User: My target is the flagellar protein FlaF from Rhodospirillales, or possibly one domain of it: MPSAGMPQIPESPMTEEIGDLSSLPLPEQEALSLAEAAIALDRARSGDNRAAELVAALNHNLEVWVAIRSLARSPGSPLPPNLKANLIRLSEYVAHTTFTNGATIGDSALNTLININMQLAEGLLEGQKNAPPVPGKG

The starting minibinder has 85 residues: MSPLEIVKRESMKLYDALFAGPESEEEVREIFEEYKDKLVDAAKRDPEARVEFRAFLSRGAILLREEGASEELIRVVEDAKEEVA

A model of the two together, with the target as the first chain:
């Protein structure tokens, strides 16, 4: 009758290791957060408690994208206008995908979230590329 | 239907209802309360359902804060999380 058979899921050590990101330059802060979130999503798919780990990783990824959307919408943001527009569209895709799927997210949608994060993180660190294409649009 | 399936199904309906319609925080609260008891009941019966419902509520709070929702509405969501802690 005790429910002790459900194991406790440890928190991601990468989150604790990174600490307070506010001390980094803004594009680097965003890139680290995006990469961390993508790694967590990828690891959760193979985790011992897949459903719980996916839920935590998806929520963390949503937090990252909400912050990016707020940055892109901020008056005085130094980002190019085309990048701002693409970031907003990507954040809307991330939110919709996260809410409609939750822990039952399929591998195709999960891979898309991971790829969006990694491509954007690379672009922010290199200072070269536009945001990755929004899935399902030209 | 298992408690986890109930949470997934009813949370999707709640999300769709909130996405589709309300013009005011009062309407948001009314829709949330319409679904809350069933979701809470399912979440209390199964640990995986509880994790899923708490995650849904956390995502809801994240979006509400981004939209500038009142603290009263955010507290409604946080109270539901506490109820199924």
């Amino acid at each position: 009758m005790p429910s002790a058979g459900m194991p406790q899921i440890p928190e991601s050590p990468m989150t604790e290791e990174i600490g307070d990101l506010s001390s980094l330059p803004l594009p680097e802060q965003e890139a680290l957060s995006l990469a961390e979130a993508a790694i967590a999503l990828d690891r959760a798919r193979s985790g011992d408690n897949r459903a719980a780990e996916l839920v935590a990783a998806l929520n963390h990824n949503l937090e990252v994208w909400v912050a990016i959307r707020s940055l892109a919408r901020s008056p005085g943001s130094p980002l190019p206008p085309n990048l701002k527009a693409n970031l907003i569209r990507l954040s809307e895709y991330v939110a919709h995908t996260t809410f409609t799927n939750g822990a039952t997210i399929g591998d195709s949608a999960l891979n898309t979230l991971i790829n969006i994060n990694m491509q954007l993180a690379e672009g922010l660190l290199e200072g070269q590329k536009n945001a990755p294409p929004v899935p399902g649009k030209g | 239907m298992s408690p986890l399936e109930i949470v997934k199904r009813e949370s999707m309906k709640l999300y769709d209802a909130l996405f589709a319609g309300p013009e005011s925080e009062e309407e948001v609260r009314e829709i949330f309360e319409e679904y809350k008891d069933k979701l809470v009941d399912a979440a209390k019966r199964d640990p995986e359902a509880r994790v899923e419902f708490r995650a849904f509520l956390s995502r809801g709070a994240i979006l509400l804060r981004e939209e500038g929702a009142s603290e009263e509405l955010i507290r409604v969501v946080e109270d539901a999380k506490e109820e199924v802690a």

Where does it sit?

Model: On a mostly helical surface of FlaF, where hydrophobic Val55, Leu62, Val66 and Phe99 lie among polar Asn59, Glu63, Arg69 and His96. The binder faces it with its first and third helices. All structures and binding outcomes here come from computation, not measurement.

User: What about changing the binder's glutamate 52 to leucine and glutamate 66 to methionine?

Model: Both are in the third helix. Glu52 grazes target Val55, Gly102 and Ala103, while Glu66 meets target Val66 and forms a salt bridge with Arg69. The mutant is predicted to diminish binding. No reliable pose emerges, so the cause is unclear, and the starting design stays.

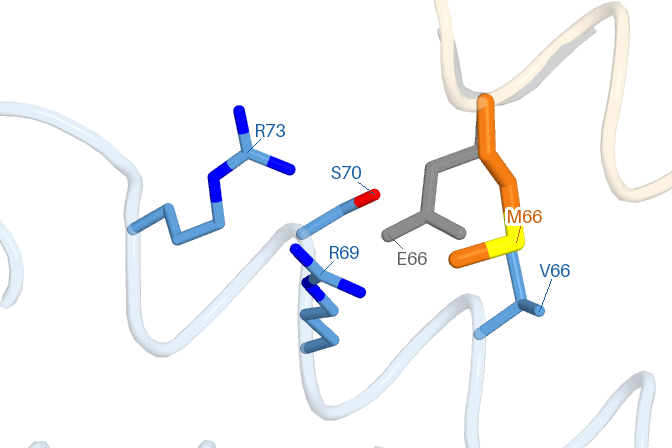
Glutamate 66 to methionine, overlaid on the earlier pose near target Val66 and Arg69, with the old side chain gray, the new orange and the target blue. The close-ups each come from a single predicted structure, whose polar contacts are dashed; the text goes by what most predictions agree on, which may be fewer bonds.

User: And glutamate 66 to glycine alone?

Model: This removes the side chain that pairs with target Arg69. Predicted binding is improved, making this the best design so far. Gly66 only brushes target Val66; binder Leu63 gains target Leu62, and binder Tyr15 loses target Thr100. Less bulk may let the helix settle better.

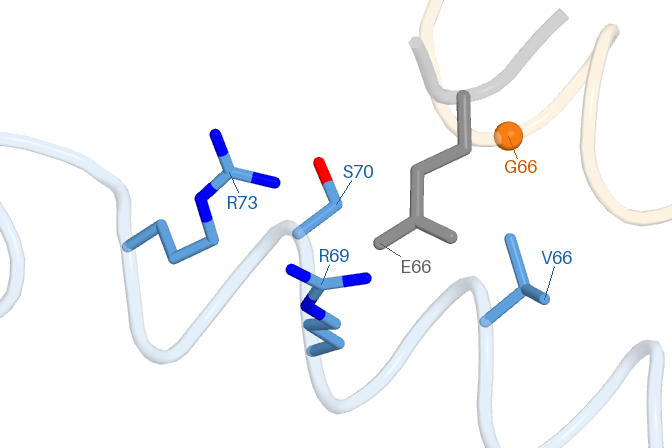
Glutamate 66 to glycine, near target Val66 and Arg69.

User: Keeping Gly66, what about isoleucine 62 to tyrosine?

Model: Ile62, in the third helix, rests against target Asn59, Leu62 and Glu63. The predicted effect is strongly negative. There is no dependable pose, but the ring may be too large for this spot.

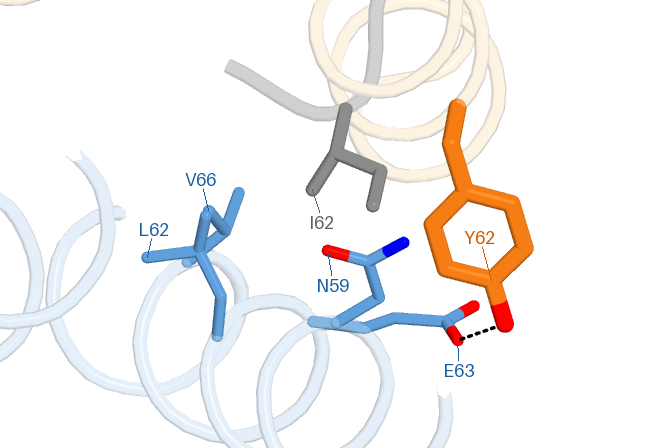
Isoleucine 62 to tyrosine, near target Asn59, Leu62 and Glu63.

User: Tyrosine 15 to glutamine with phenylalanine 56 to leucine?

Model: These rings, from the first and third helices, both touch target Phe99. The mutant comes out far behind in the prediction and cannot be placed reliably. Lost aromatic packing is a plausible cause, though the replacements cannot be separated.

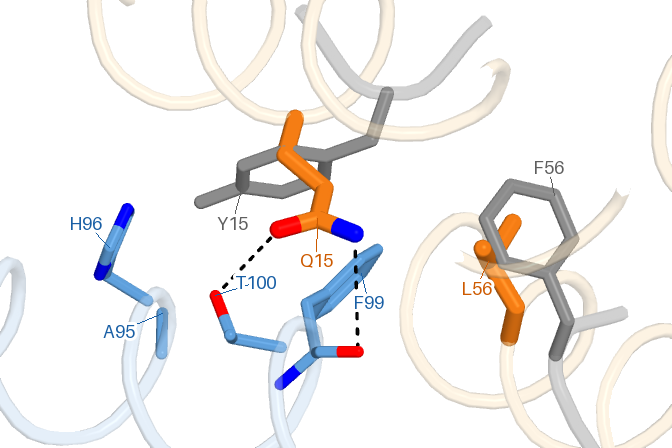
Tyrosine 15 to glutamine and phenylalanine 56 to leucine, near target Phe99.

User: Tyrosine 15 to valine with isoleucine 62 to tryptophan?

Model: Tyr15 contacts target Phe99, and Ile62 the patch around target Leu62. Predicted binding is greatly reduced, with no trustworthy pose. Valine may leave a gap, tryptophan may crowd the interface, or both.

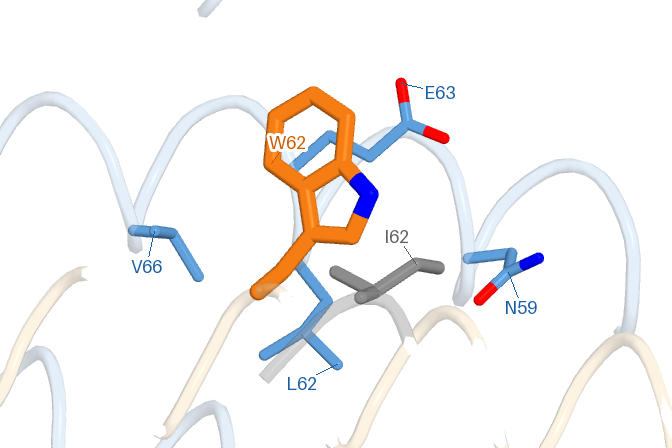
Isoleucine 62 to tryptophan, near target Asn59, Leu62 and Glu63.

User: Tyrosine 15 to methionine with arginine 59 to methionine?

Model: Both touch target Phe99, and third-helix Arg59 also lies against target Asn59, Leu62 and Thr98. The pair is predicted to be deleterious. Both methionines still reach Phe99, Met59 trades target Asn59 for Leu58, and binder Lys8 and Glu52 gain hydrogen bonds to the target. The contacts do not readily explain the decline.

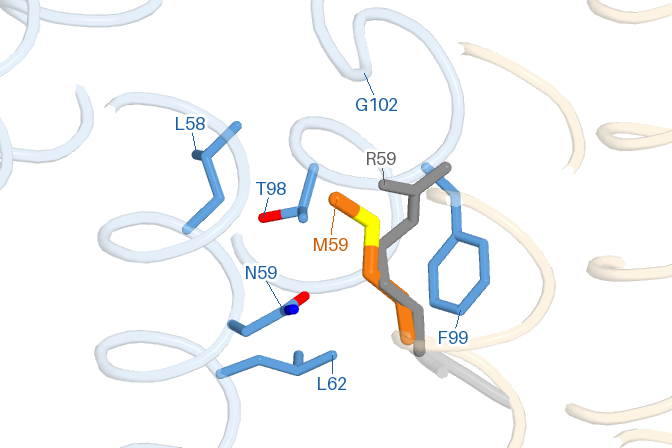
Arginine 59 to methionine, near target Leu58, Leu62, Thr98 and Phe99.

User: Isoleucine 62 to valine?

Model: This trims one carbon from the side chain touching target Asn59, Leu62 and Glu63. It comes out behind in the prediction. Val62 meets target Glu63 and Val66 but misses Asn59 and Leu62, so it probably fills the space less well.

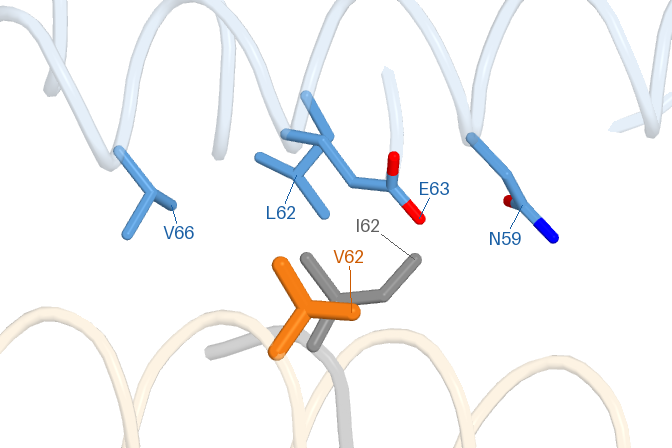
Isoleucine 62 to valine, near target Leu62, Glu63 and Val66.

User: Phenylalanine 19 to methionine with alanine 55 to glutamine?

Model: First-helix Phe19 has no stable target contact, and third-helix Ala55 touches target Val55. The mutant is predicted to boost binding greatly and becomes the best design so far. Gln55 keeps that contact, and Met19 makes no lasting one. Binder Met12 now reaches target Phe99, and binder Tyr15 meets target His96 and hydrogen-bonds to its backbone, although binder Arg59 loses target Thr98. The first helix may sit better, through either replacement or both.

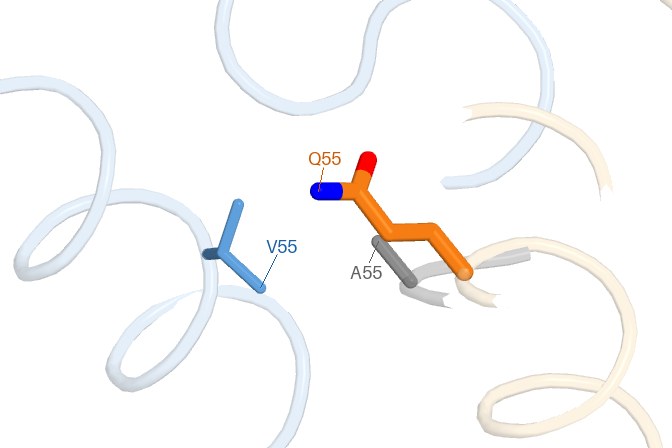
Alanine 55 to glutamine, near target Val55.

User: From there, proline 3 to phenylalanine with methionine 12 to isoleucine?

Model: In the first helix, Pro3 has no regular target partner, while Met12 leans on target Phe99. The predicted effect is sharply negative. Phe3 finds no partner either, and Ile12 touches target Thr100 instead. A shorter, branched side chain may fall short of the ring, though Phe3 could also contribute.

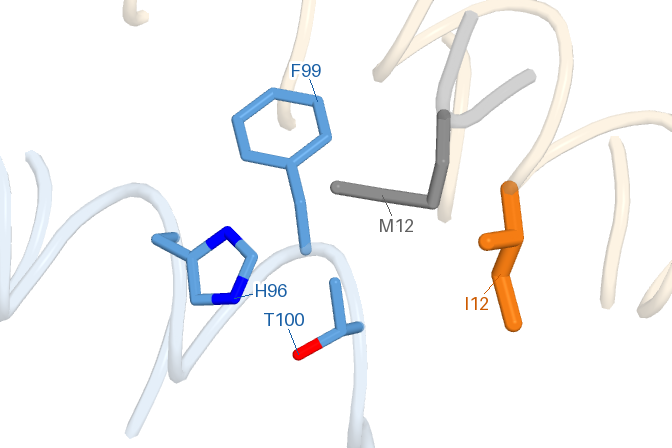
Methionine 12 to isoleucine, near target Phe99 and Thr100.

User: Methionine 19 to tryptophan with leucine 63 to asparagine?

Model: Met19 lacks a lasting contact; third-helix Leu63 nestles against target Leu62 and Phe99. Predicted binding is reduced. Trp19 reaches target Leu62, Val66, Arg69, Ser91 and Ala95, and both new residues hydrogen-bond to Arg69. These additions may not repay the loss of leucine's hydrophobic packing.

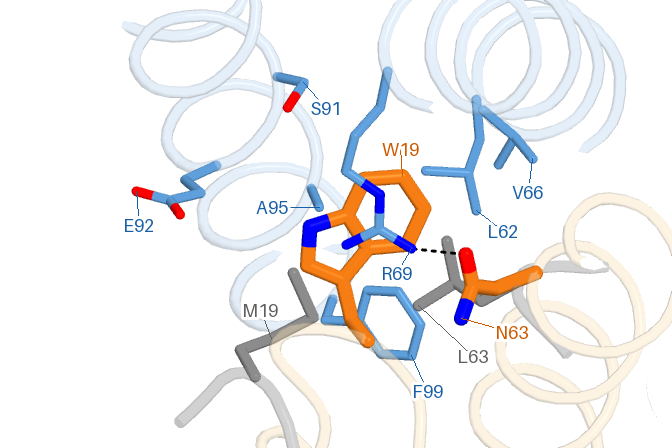
Methionine 19 to tryptophan and leucine 63 to asparagine near target Leu62 and Arg69, with the old binder overlaid on the new pose.

User: Serine 58 to aspartate with alanine 61 to leucine?

Model: Neither third-helix residue consistently touches FlaF. The mutant comes out ahead in the prediction and is now the best design so far. Asp58 skims target Asn59, Leu61 has no firm target contact, and binder Arg59 regains target Thr98. The benefit may be indirect, and its source is unclear.

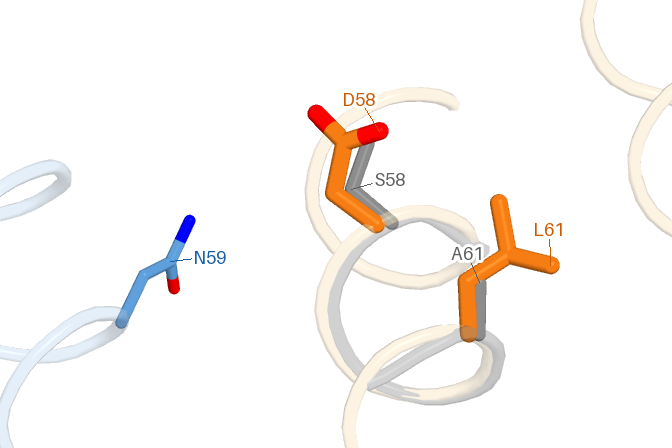
Serine 58 to aspartate and alanine 61 to leucine, with target Asn59.

User: With those kept, arginine 59 to tyrosine and isoleucine 62 to glutamate?

Model: Arg59 lies along target Leu62, Thr98 and Phe99, and Ile62 against target Asn59, Leu62 and Glu63. This is predicted to be highly deleterious. The binder shifts: Tyr59 meets target Leu62, Val66, Ala95 and Phe99, and Glu62 touches target Val66 close to Glu63. Binder Tyr15 loses its hydrogen bond and its hold on target Phe99, and binder Gln55 leaves target Val55. Repulsion between the glutamates may contribute.

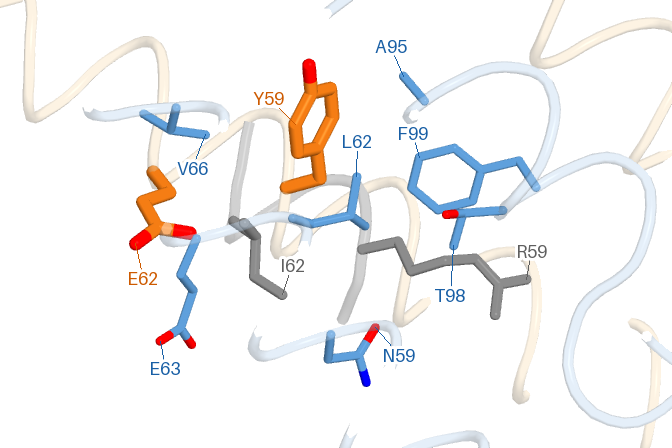
Arginine 59 to tyrosine and isoleucine 62 to glutamate, near target Leu62, Glu63 and Phe99.

User: Methionine 12 to arginine with arginine 59 to tyrosine?

Model: Both current residues contact target Phe99. The mutant is predicted to diminish binding severely. Tyr59 keeps arginine's partners and adds target Asn59, while Arg12 touches target Thr100 instead of Phe99. Losing methionine's packing probably hurts, but tyrosine may share the blame.

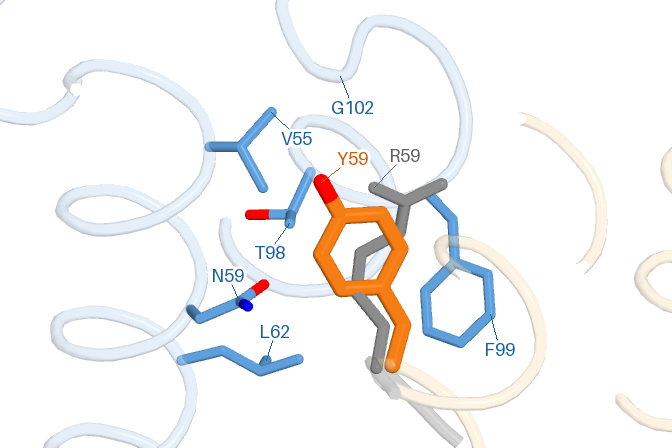
Arginine 59 to tyrosine, near target Asn59, Leu62, Thr98 and Phe99.

User: Serine 2 to threonine?

Model: Ser2 sits in a loop without persistent target contact. The replacement is predicted to be roughly neutral and is not kept. Thr2 is similarly unengaged, which likely explains it.

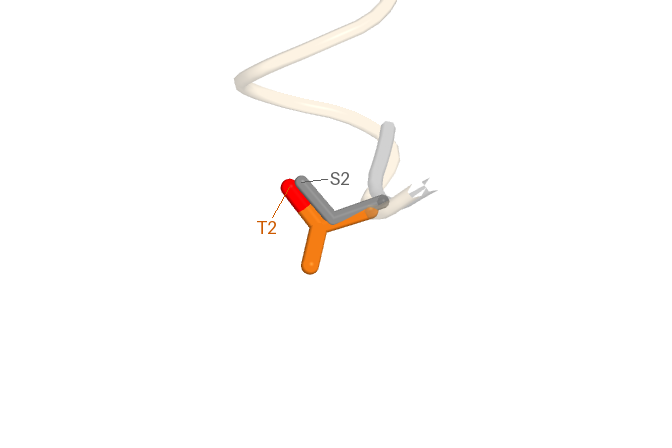
Serine 2 to threonine, with no target residue close enough to show.

User: Isoleucine 62 to glutamine?

Model: Ile62 still contacts target Asn59, Leu62 and Glu63. The mutant falls far behind in the prediction. Its pose is uncertain, but a flexible polar side chain may be a poor substitute for compact hydrophobic packing.

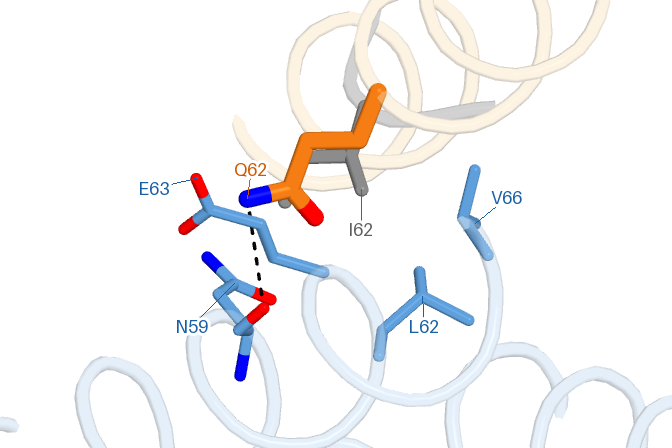
Isoleucine 62 to glutamine, near target Asn59, Leu62 and Glu63.

User: Arginine 59 to methionine with leucine 63 to tyrosine?

Model: Both touch target Leu62 and Phe99, with Arg59 also reaching target Thr98. Predicted binding is much reduced. Met59 retains those partners, while Tyr63 moves to target Val66 and hydrogen-bonds to Arg69. Leucine's lost packing may matter, although neither replacement is isolated.

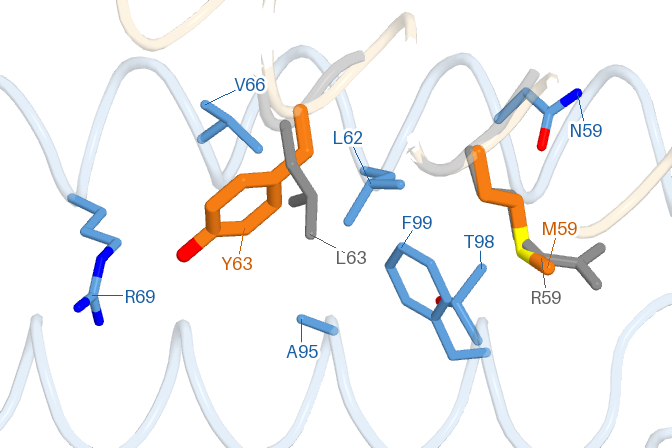
Arginine 59 to methionine and leucine 63 to tyrosine, near target Leu62, Arg69 and Phe99.

User: Arginine 59 to histidine with glycine 66 to asparagine?

Model: Arg59 spans target Leu62, Thr98 and Phe99; Gly66 lightly touches target Val66 and Ser70. The predicted effect is heavily negative, and no clear pose results. Histidine may lack arginine's reach, or asparagine may add unwelcome bulk.

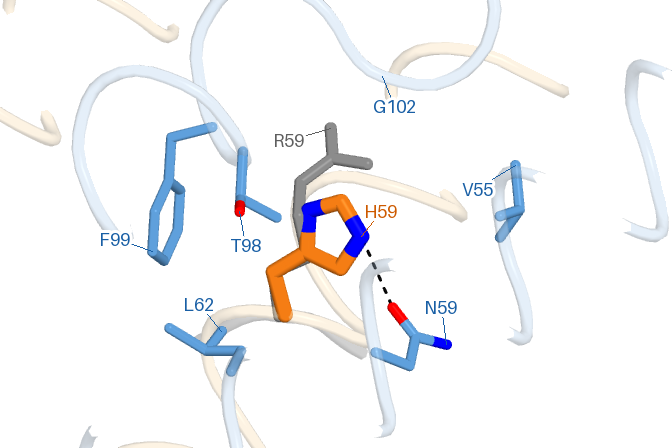
Arginine 59 to histidine, near target Leu62, Thr98 and Phe99.

User: Phenylalanine 56 to isoleucine?

Model: Phe56 presses against target Phe99. The replacement is predicted to diminish binding. Ile56 still touches that ring, but binder Met12 no longer does, suggesting that phenylalanine helps organize the surrounding packing.

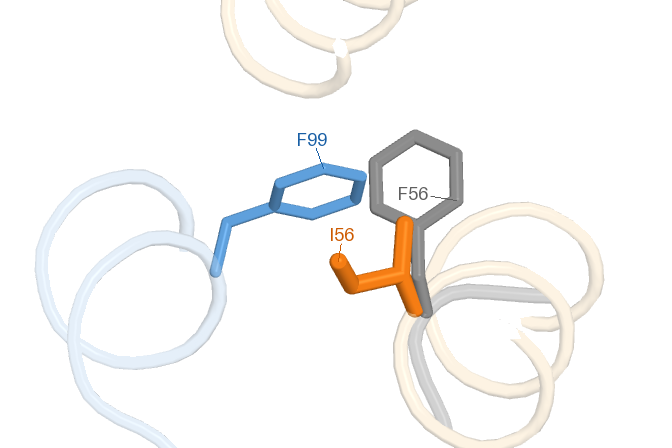
Phenylalanine 56 to isoleucine, near target Phe99.

User: Methionine 12 to threonine?

Model: Met12 also rests on target Phe99. This mutant comes out behind in the prediction. Thr12 merely grazes target Thr100 and is probably too short to reach the ring.

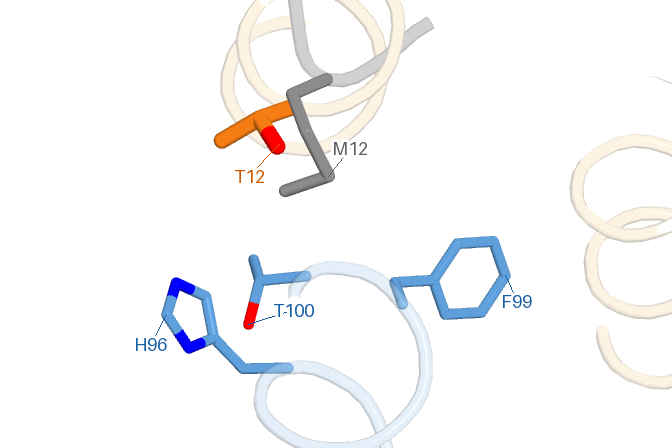
Methionine 12 to threonine, near target Phe99 and Thr100.

User: Which design is best overall?

Model: The one combining glutamate 66 to glycine, phenylalanine 19 to methionine, alanine 55 to glutamine, serine 58 to aspartate and alanine 61 to leucine. Its predicted binding is far better than the starting design's, and its interface is modelled with confidence.

Its sequence is: MSPLEIVKRESMKLYDALMAGPESEEEVREIFEEYKDKLVDAAKRDPEARVEFRQFLDRGLILLRGEGASEELIRVVEDAKEEVA

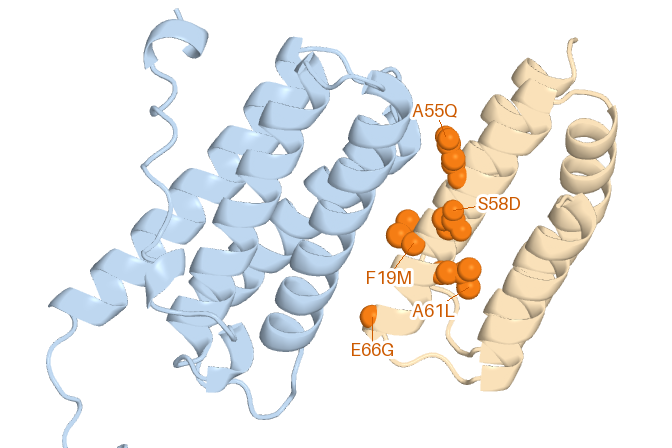
The whole final complex, with the target pale blue, the binder pale orange and side chains that differ from the start as orange spheres.

User: What does this target want from a binder?

Model: The predictions favor surrounding target Phe99 with binder Met12, Tyr15, Phe56, Arg59 and Leu63. That suggests a long, flexible hydrophobic side chain at 12, an aromatic ring at 56, and a tyrosine at 15, which also hydrogen-bonds to the backbone of target His96. Long Arg59 and nonpolar Leu63 bridge target Phe99 and Leu62. The evidence for binder positions 15, 59 and 63 is less direct, since they change only in pairs.

At binder position 62, isoleucine is favored over smaller, aromatic or polar alternatives. Toward the edges, binder Gln55 covers target Val55, and binder Glu67 forms a salt bridge with target Arg69, while glycine is preferred to glutamate at binder position 66.

The predictions argue against shortening the side chains around target Phe99, placing a negative charge beside target Glu63, or trading central hydrophobic packing for hydrogen bonds at the rim.